Substitutions in a nanobody against a VOC domain protein

The target is a VOC domain-containing protein from Bacillota, or possibly one domain of it: MVNGRILGIAYNVIPVKNAKKSGEWFVSHFGFNIRNDRGNYISLFRDNRPIIDLIESDNDTRAVFEVNGRSRWVVTFFTDDIESLHMRLTSEGVTTRPISNEGIYGKFFVFEDLDGNLFDVWEHKDCELIF

The starting binder is a 121-residue nanobody: EVQLLESGGGLVQPGGSLRLSCAASGFTFRSYPMSWVRQAPGKGPEWVSGITGKSGDTYYADSVKGRFTISRDNSKNTLYLQMNSLRAEDTAVYYCARHNLYLRDGGEDYRGQGTLVTVSS

Computed backbone of the complex, before any changes:
């Protein structure tokens, strides 16, 4: 056994233009809880588990990068009901891409936050979610 | 380490049936999607069928739908392919493959040695 192991990802930090506005947006659409509100920095939790932190950035910095001319997300969320989540987010005016059925790998869709950060959402019946 | 060992291939006449098996070891079998891939002489590999882990959802190439059935027994760490109504074009080496669940664009990360199926009169 190797000492000093990385045990996993504790949380991810997302650049935003307005932490309060973005935080309220995530609460409204995903039901996260705001914690550690420091004005320009907030933490979003589900129950007692940290999900993402939001920090105000000075410029148009986004959690996105390009591969072969296409924008890619940095963060992938798990969901237990991708069809219901996709339908609800779309009806609430969130920019979503269509659900992609990847067969044995499960189902996915991408959504955009207020500032153009991209997020993937993944559902797989056999994935054991670790909270 | 990860091992996949196919068996059950052989010579069969058109219209016949064969059942392929793949014995898996060295990993938690029930957690991984599995597939069958075949390679005919002088051709590239062709995906045949796939199955998810615990949920057991199945997927098939159009060329084999209605004739082939993929299944797994997670208590025996074994993957199966029941091949019915065999045709000459099904002649190929058949490989058992494990897939990486955690990649969206996924792909096989391990493949067995293969078992030869020859469909000939």
């Amino acid at each position: 056994m190797v000492n000093g192991r990385i045990l996993g990802i504790a949380y991810n930090v997302i650049p935003v233009k307005n932490a309060k506005k973005s935080g309220e947006w995530f609460v409204s659409h995903f039901g996260f809880n705001i914690r550690n509100d420091r004005g320009n920095y907030i933490s979003l939790f589900r129950d007692n588990r940290p999900i993402i932190d939001l920090i105000e950035s000075d410029n148009d910095t986004r959690a996105v990068f390009e591969v072969n001319g296409r924008s890619r997300w940095v963060v992938t969320f798990f969901t237990d009901d991708i069809e219901s989540l996709h339908m609800r987010l779309t009806s609430e005016g969130v920019t979503t891409r269509p659900i992609s059925n990847e067969g044995i790998y499960g189902k996915f869709f991408v959504f955009e936050d207020l500032d153009g950060n991209l997020f993937d959402v993944w559902e797989h019946k056999d994935c054991e979610l670790i909270f | 380490e990860v091992q996949l060992l196919e068996s059950g291939g052989g010579l069969v006449q058109p219209g016949g049936s064969l059942r392929l098996s793949c014995a898996a070891s060295g990993f938690t079998f029930r957690s991984y999607p599995m597939s069958w891939v075949r390679q005919a002489p002088g051709k590239g590999p062709e995906w045949v069928s796939g199955i998810t882990g615990k949920s057991g959802d199945t997927y098939y190439a159009d060329s084999v739908k209605g004739r082939f059935t993929i299944s797994r027994d997670n208590s025996k760490n074994t993957l199966y392919l029941q091949m019915n109504s065999l045709r000459a074009e099904d002649t190929a080496v058949y490989y058992c493959a494990r897939h990486n669940l955690y990649l969206r664009d996924g792909g096989e990360d391990y493949r067995g040695q293969g078992t030869l199926v020859t469909v000939s009169s």

The site spans target strands carrying Arg72, Tyr105, Phe108, Asp120 and Trp122, and loops carrying Ile104 and His124 through Glu128. All three binding loops of the nanobody, CDR1 to CDR3, reach it. Numbering is sequential along each chain, without an antibody scheme. Both the complexes and their binding outcomes are computed, not measured.

1. Binder Tyr59 rests against target Gly103 and Ile104, while binder Asp105 grazes target Arg72. Could Y59R with D105E strengthen binding? Prediction: No, it likely reduces binding greatly. No reliable complex emerges. Arginine may be a poor replacement for a ring on this nonpolar patch, though either substitution could be responsible.

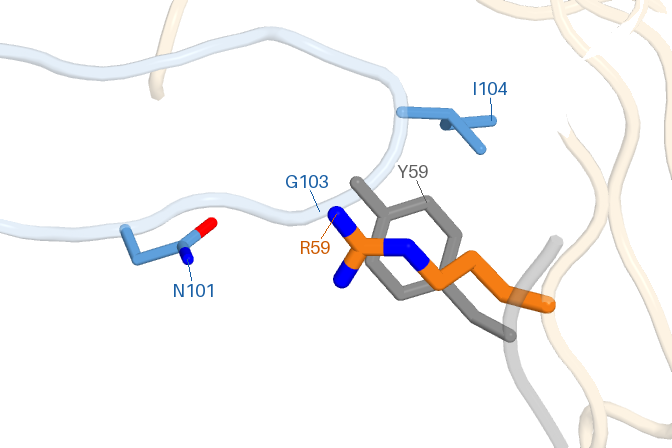
Y59R is shown with the old side chain gray, the new one orange, and target Asn101, Gly103 and Ile104 blue. In every panel, a dashed line is a polar contact in that particular model; only those that persist from model to model count as bonds in the text.

2. In CDR2, Gly50 brushes target Ile104, and Ser55 touches target Lys125 and hydrogen-bonds to target Asp126. Is binding stronger or weaker with G50A and S55R? Prediction: Much weaker. The binder cannot be confidently placed. Arginine is perhaps too long to reproduce serine's close hydrogen bonding.

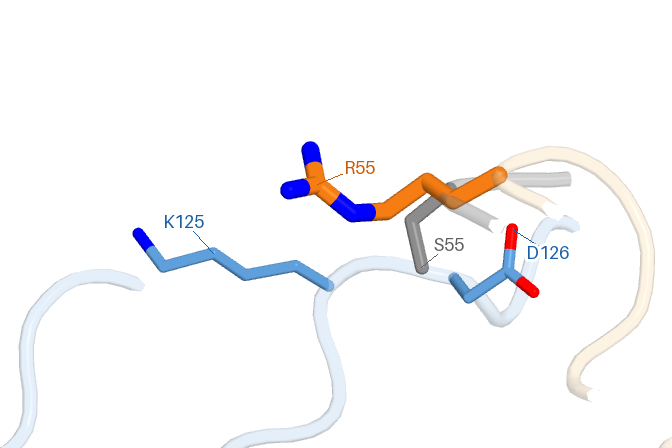
S55R is shown with target Lys125 and Asp126.

3. In CDR3, Asp105 and Gly106 only skim target Arg72 and Tyr105, respectively. How does the design with D105F and G106E compare with the running best? Prediction: It probably outperforms it, and both substitutions carry forward. Binder Phe105 lies against target Arg72, while binder Glu106 finds no steady partner. Binder Leu101 gains target Tyr105 and Asp126, binder Arg104 trades target Trp73 for Tyr105, and binder Gly107 loses its backbone hydrogen bond to that tyrosine. An aromatic ring beside arginine's positive charge may help, but neither substitution is tested alone.

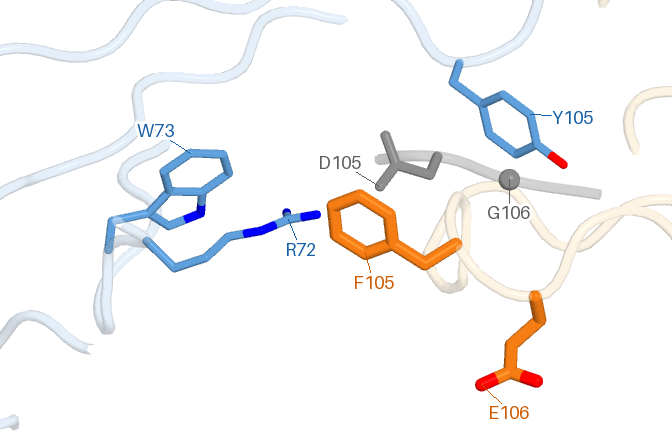
D105F and G106E are shown with target Arg72, Trp73 and Tyr105.

4. Binder Gly53 makes a backbone hydrogen bond to target Asp126, and binder Tyr59 covers target Gly103 and Ile104. Do G53R and Y59H give the target a stronger partner? Prediction: No, a far weaker one. Both positions keep their partners. Binder Arg53 and Lys54 add contact with target Asp126, while binder Leu101 loses it. These shifts do not explain so large a drop.

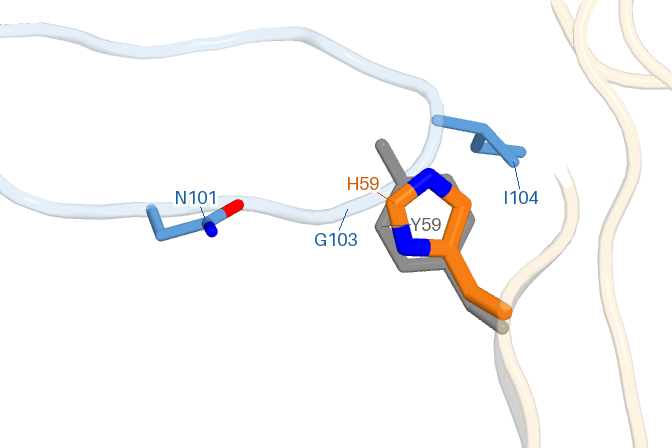
Y59H is shown with target Asn101, Gly103 and Ile104.

5. Binder Ile51 grazes target Ile104, and Leu101 in CDR3 sits against target Tyr105, Trp122, His124 and Asp126. How do I51L and L101I alter recognition? Prediction: Recognition is about unchanged, so neither is kept. Binder Leu51 remains peripheral, and Ile101 exchanges target Tyr105 for Cys127. Both swaps preserve size and hydrophobicity, which may explain the tie.

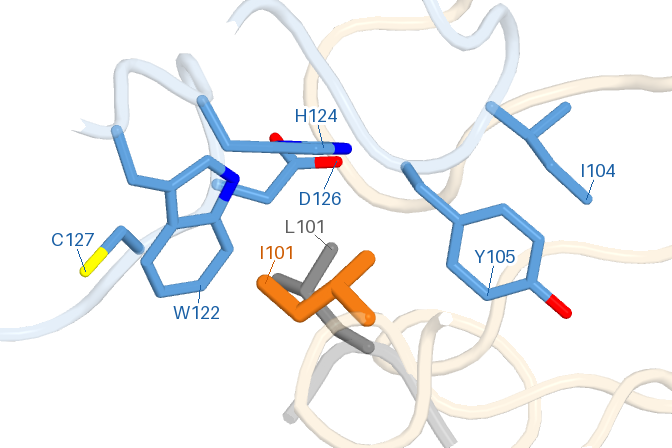
L101I is shown with target Tyr105, Trp122, His124, Asp126 and Cys127.

6. Binder Gly53 bonds through its backbone to target Asp126, and binder Asn100 scarcely reaches target Tyr105. Where does the design with G53Y and N100M stand? Prediction: Far behind the running best. Its placement is uncertain. The CDR2 turn may need glycine's small size or flexibility, consistent with the earlier design containing G53R.

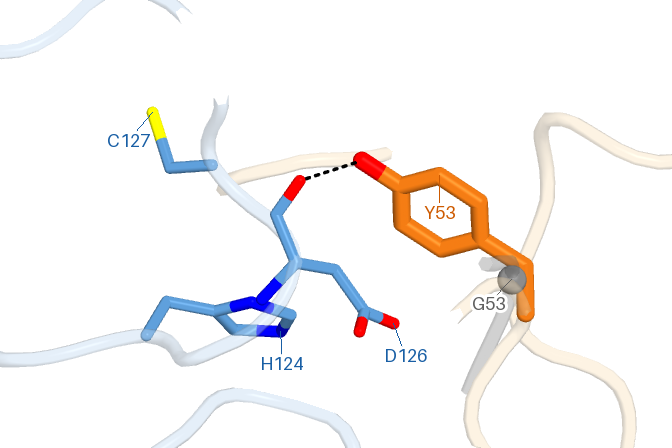
G53Y is shown with target His124, Asp126 and Cys127.

7. Binder Lys54 and Asp57 form salt bridges with target Glu128 and Lys125, respectively, and the Lys54 backbone bonds to target Asp126. Could K54T with D57I boost binding? Prediction: No, it likely reduces binding sharply. No dependable pose results, plausibly because neutral side chains cannot maintain either charge pair.

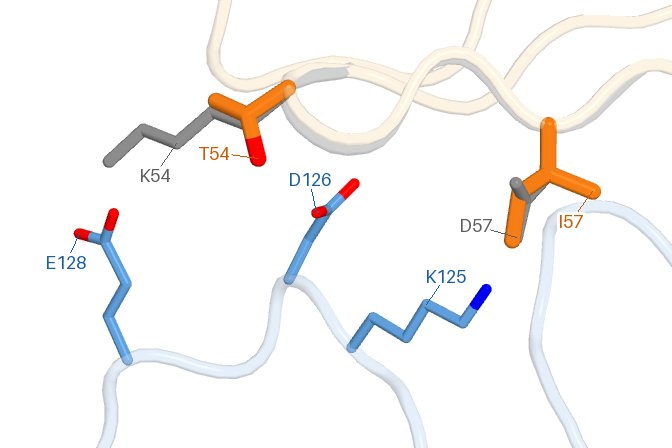
K54T and D57I are laid onto the earlier design's pose, beside target Lys125, Asp126 and Glu128.

8. Binder Ile51 brushes target Ile104, while binder Ser55 engages target Lys125 and Asp126. Is binding stronger or weaker with I51W and S55R? Prediction: Far weaker. The model offers no convincing arrangement. Both designs containing S55R fare badly, suggesting that serine matters, although bulky tryptophan could also disturb CDR2.

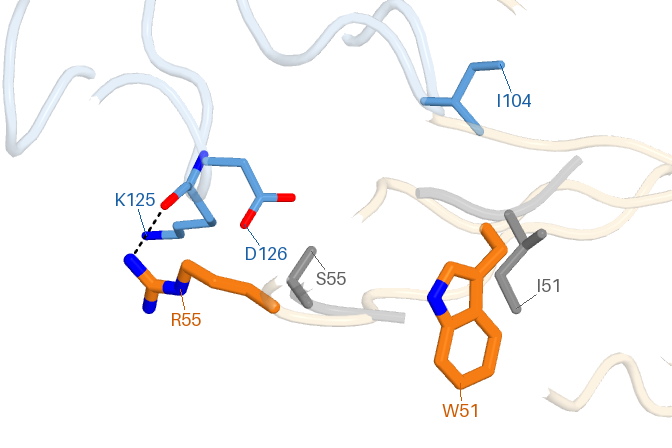
S55R and I51W are shown with target Ile104, Lys125 and Asp126.

9. Pro33 in CDR1 meets target Ile104, and Arg104 in CDR3 lies against target Tyr105 and Phe108. How does the design with P33Q and R104W compare with the running best? Prediction: It probably underperforms it by a wide margin. No trustworthy pose appears. Glutamine may be too long for its spot, or tryptophan may lack a charge needed near target Asp120, the arginine's salt-bridge partner in the starting design.

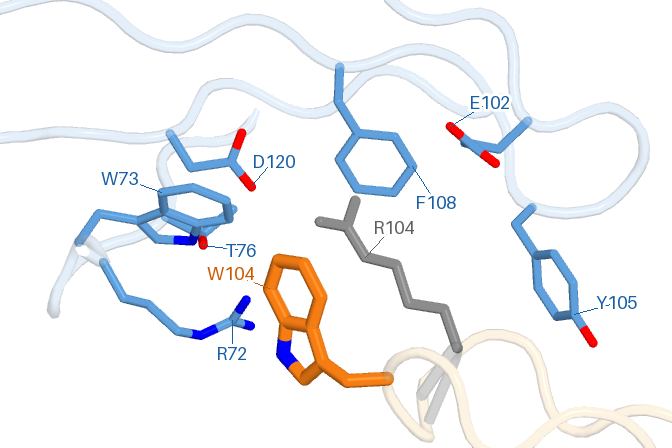
R104W is shown with target Glu102, Tyr105, Phe108 and Asp120.

10. Binder Lys54 and Asp57 pair with the opposite charges of target Glu128 and Lys125. Do K54Y and D57W make a stronger partner? Prediction: No, a much weaker one. The binding geometry is unresolved. Large aromatic groups apparently replace these salt bridges no better than threonine and isoleucine do.

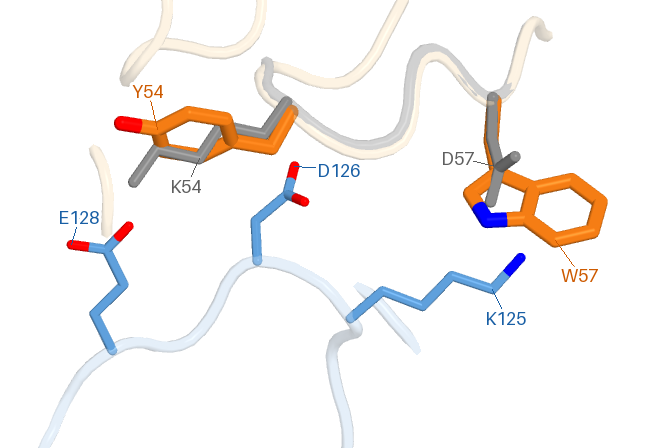
K54Y and D57W are laid onto the earlier design's pose, beside target Lys125, Asp126 and Glu128.

11. Binder Leu101 touches target Tyr105, Trp122, His124 and Asp126, while binder Glu106 has no lasting contact. How do L101I and E106G alter recognition? Prediction: Recognition improves, and both carry forward. Binder Ile101 meets target Trp122, His124 and Cys127, binder Gly106 stays unengaged, and binder Arg104 leaves target Tyr105. Since L101I only ties when paired with I51L, restoring glycine may contribute by relaxing the loop or removing an unpaired charge.

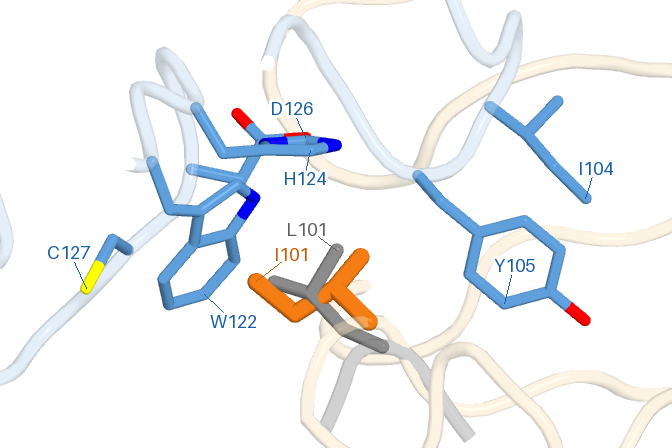
L101I is shown with target Tyr105, Trp122, His124, Asp126 and Cys127.

12. Binder Pro33 rests on target Ile104, and binder Gly107 lightly contacts target Tyr105. Where does the design with P33M and G107T stand? Prediction: Far behind the running best. It has no reliable bound position. Both substitutions add bulk, which may crowd these neighbouring target residues.

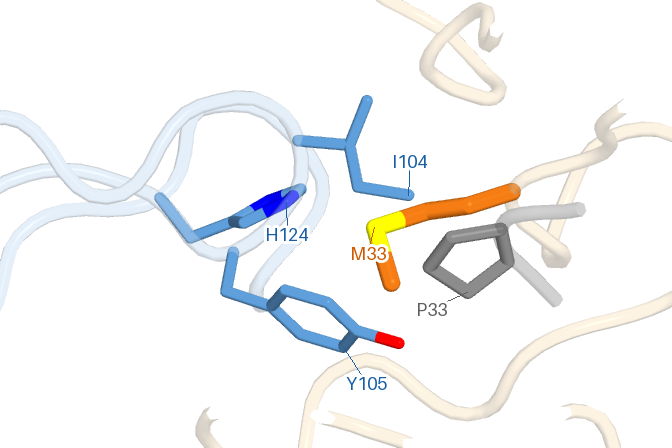
P33M is shown with target Ile104, Tyr105 and His124.

13. Binder Ile101 contacts target Trp122, His124 and Cys127, while binder Leu103 skims target Tyr105. Could I101L with L103D boost binding? Prediction: No, binding likely stays level, and neither is kept. Binder Leu101 swaps target Cys127 for Asp126. Binder Asp103 remains at the fringe, which may be why a charge is tolerated there.

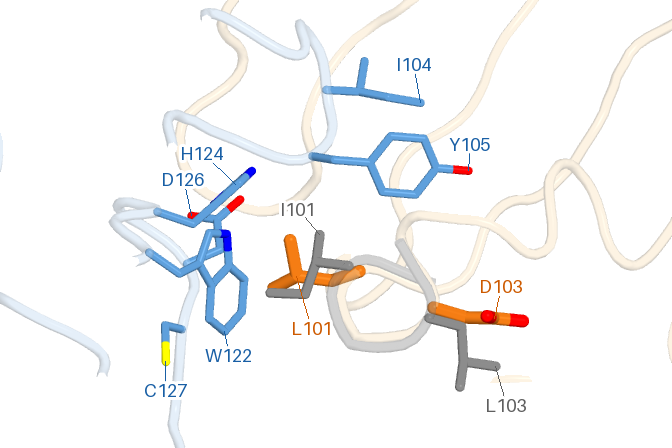
I101L and L103D are shown with target Tyr105, Trp122, His124, Asp126 and Cys127.

14. Binder Ser55 touches target Lys125 and hydrogen-bonds to target Asp126, while binder Ile101 meets target Trp122, His124 and Cys127. Is binding stronger or weaker with S55T and I101L? Prediction: Much weaker. No credible complex is found. Leucine is tolerated in earlier designs, so suspicion falls on threonine, whose extra methyl group may crowd the turn or misalign its hydroxyl.

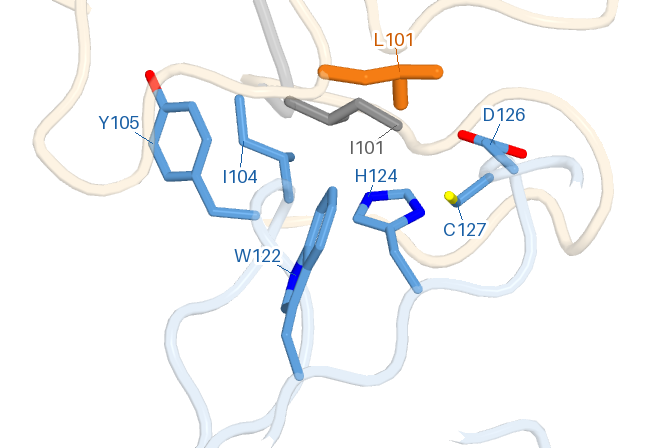
I101L is shown with target Trp122, His124, Asp126 and Cys127.

15. Binder Lys54 engages target Asp126 and Glu128, and binder Tyr59 covers target Gly103 and Ile104. How does the design with K54N and Y59S compare with the running best? Prediction: It probably falls far short. Binder Asn54 keeps the backbone bond to target Asp126 but lacks the salt bridge, and binder Ser59 hardly reaches its patch. Either loss could account for the decline.

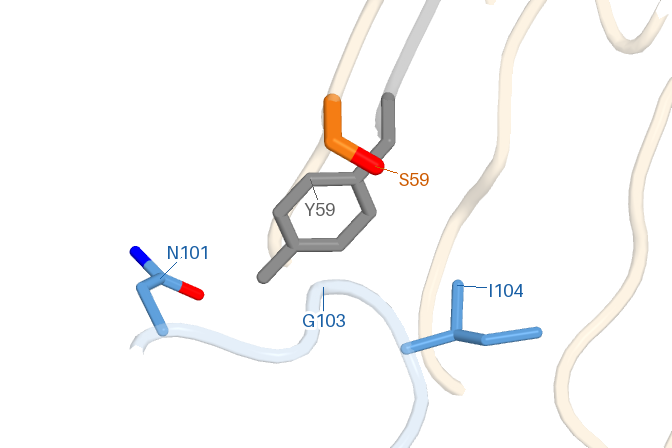
Y59S is shown with target Asn101, Gly103 and Ile104.

16. Binder Pro33 sits against target Ile104, and binder Leu103 grazes target Tyr105. Do P33A and L103E give the target a stronger partner? Prediction: Yes, a stronger one, and both are kept. Binder Ala33 retains the packing, Glu103 stays peripheral, and Ile101 loses target Cys127. The contacts do not explain the gain, though compact alanine may fit where glutamine and methionine would not.

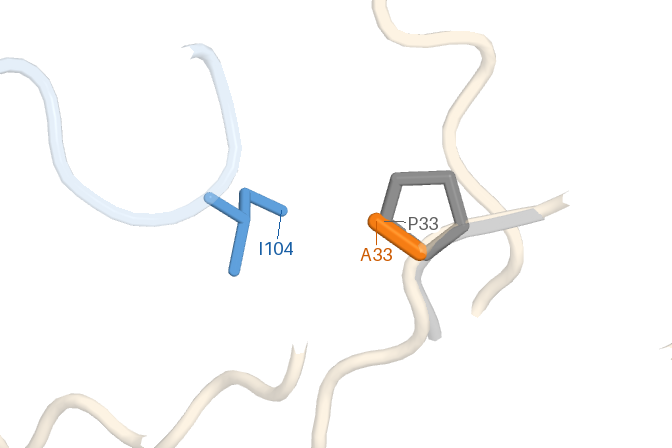
P33A is shown with target Ile104.

Design 16 is the overall best. It carries P33A, L101I, L103E and D105F and is predicted to bind far better than the start, with moderate confidence in its interface. Its sequence is: EVQLLESGGGLVQPGGSLRLSCAASGFTFRSYAMSWVRQAPGKGPEWVSGITGKSGDTYYADSVKGRFTISRDNSKNTLYLQMNSLRAEDTAVYYCARHNIYERFGGEDYRGQGTLVTVSS

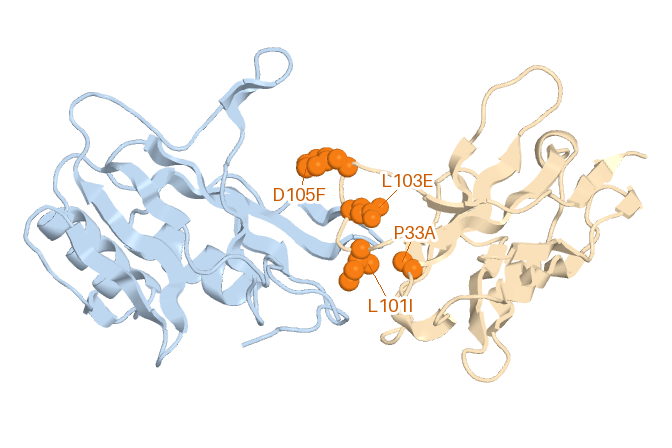
The final complex shows the target in pale blue, the binder in pale orange, and side chains differing from the start as orange spheres.

What does this target want from a binder? Along the target loop from Lys125 to Glu128, the predictions favor a closely matched polar CDR2: small Gly53 and Ser55 for hydrogen bonds, and positive Lys54 and negative Asp57 for salt bridges. Around target Ile104, they favor a compact binder residue at 33, together with Thr52 and aromatic Tyr59.

In the favored CDR3, His99 hydrogen-bonds to target Tyr105, while isoleucine or leucine at 101 and aromatic Tyr102 cover target Trp122. Positive Arg104 bridges to target Glu102 and Asp120 in the final model, where the backbone of binder Gly107 again bonds to target Tyr105. Binder Glu103, Phe105 and Gly106 accompany predicted gains, although none is tested alone. The predictions argue against bulk at binder positions 33, 53 and 55, neutralizing the CDR2 salt bridges, and replacing binder Tyr59 or Arg104, with the caution that all this evidence comes from paired substitutions.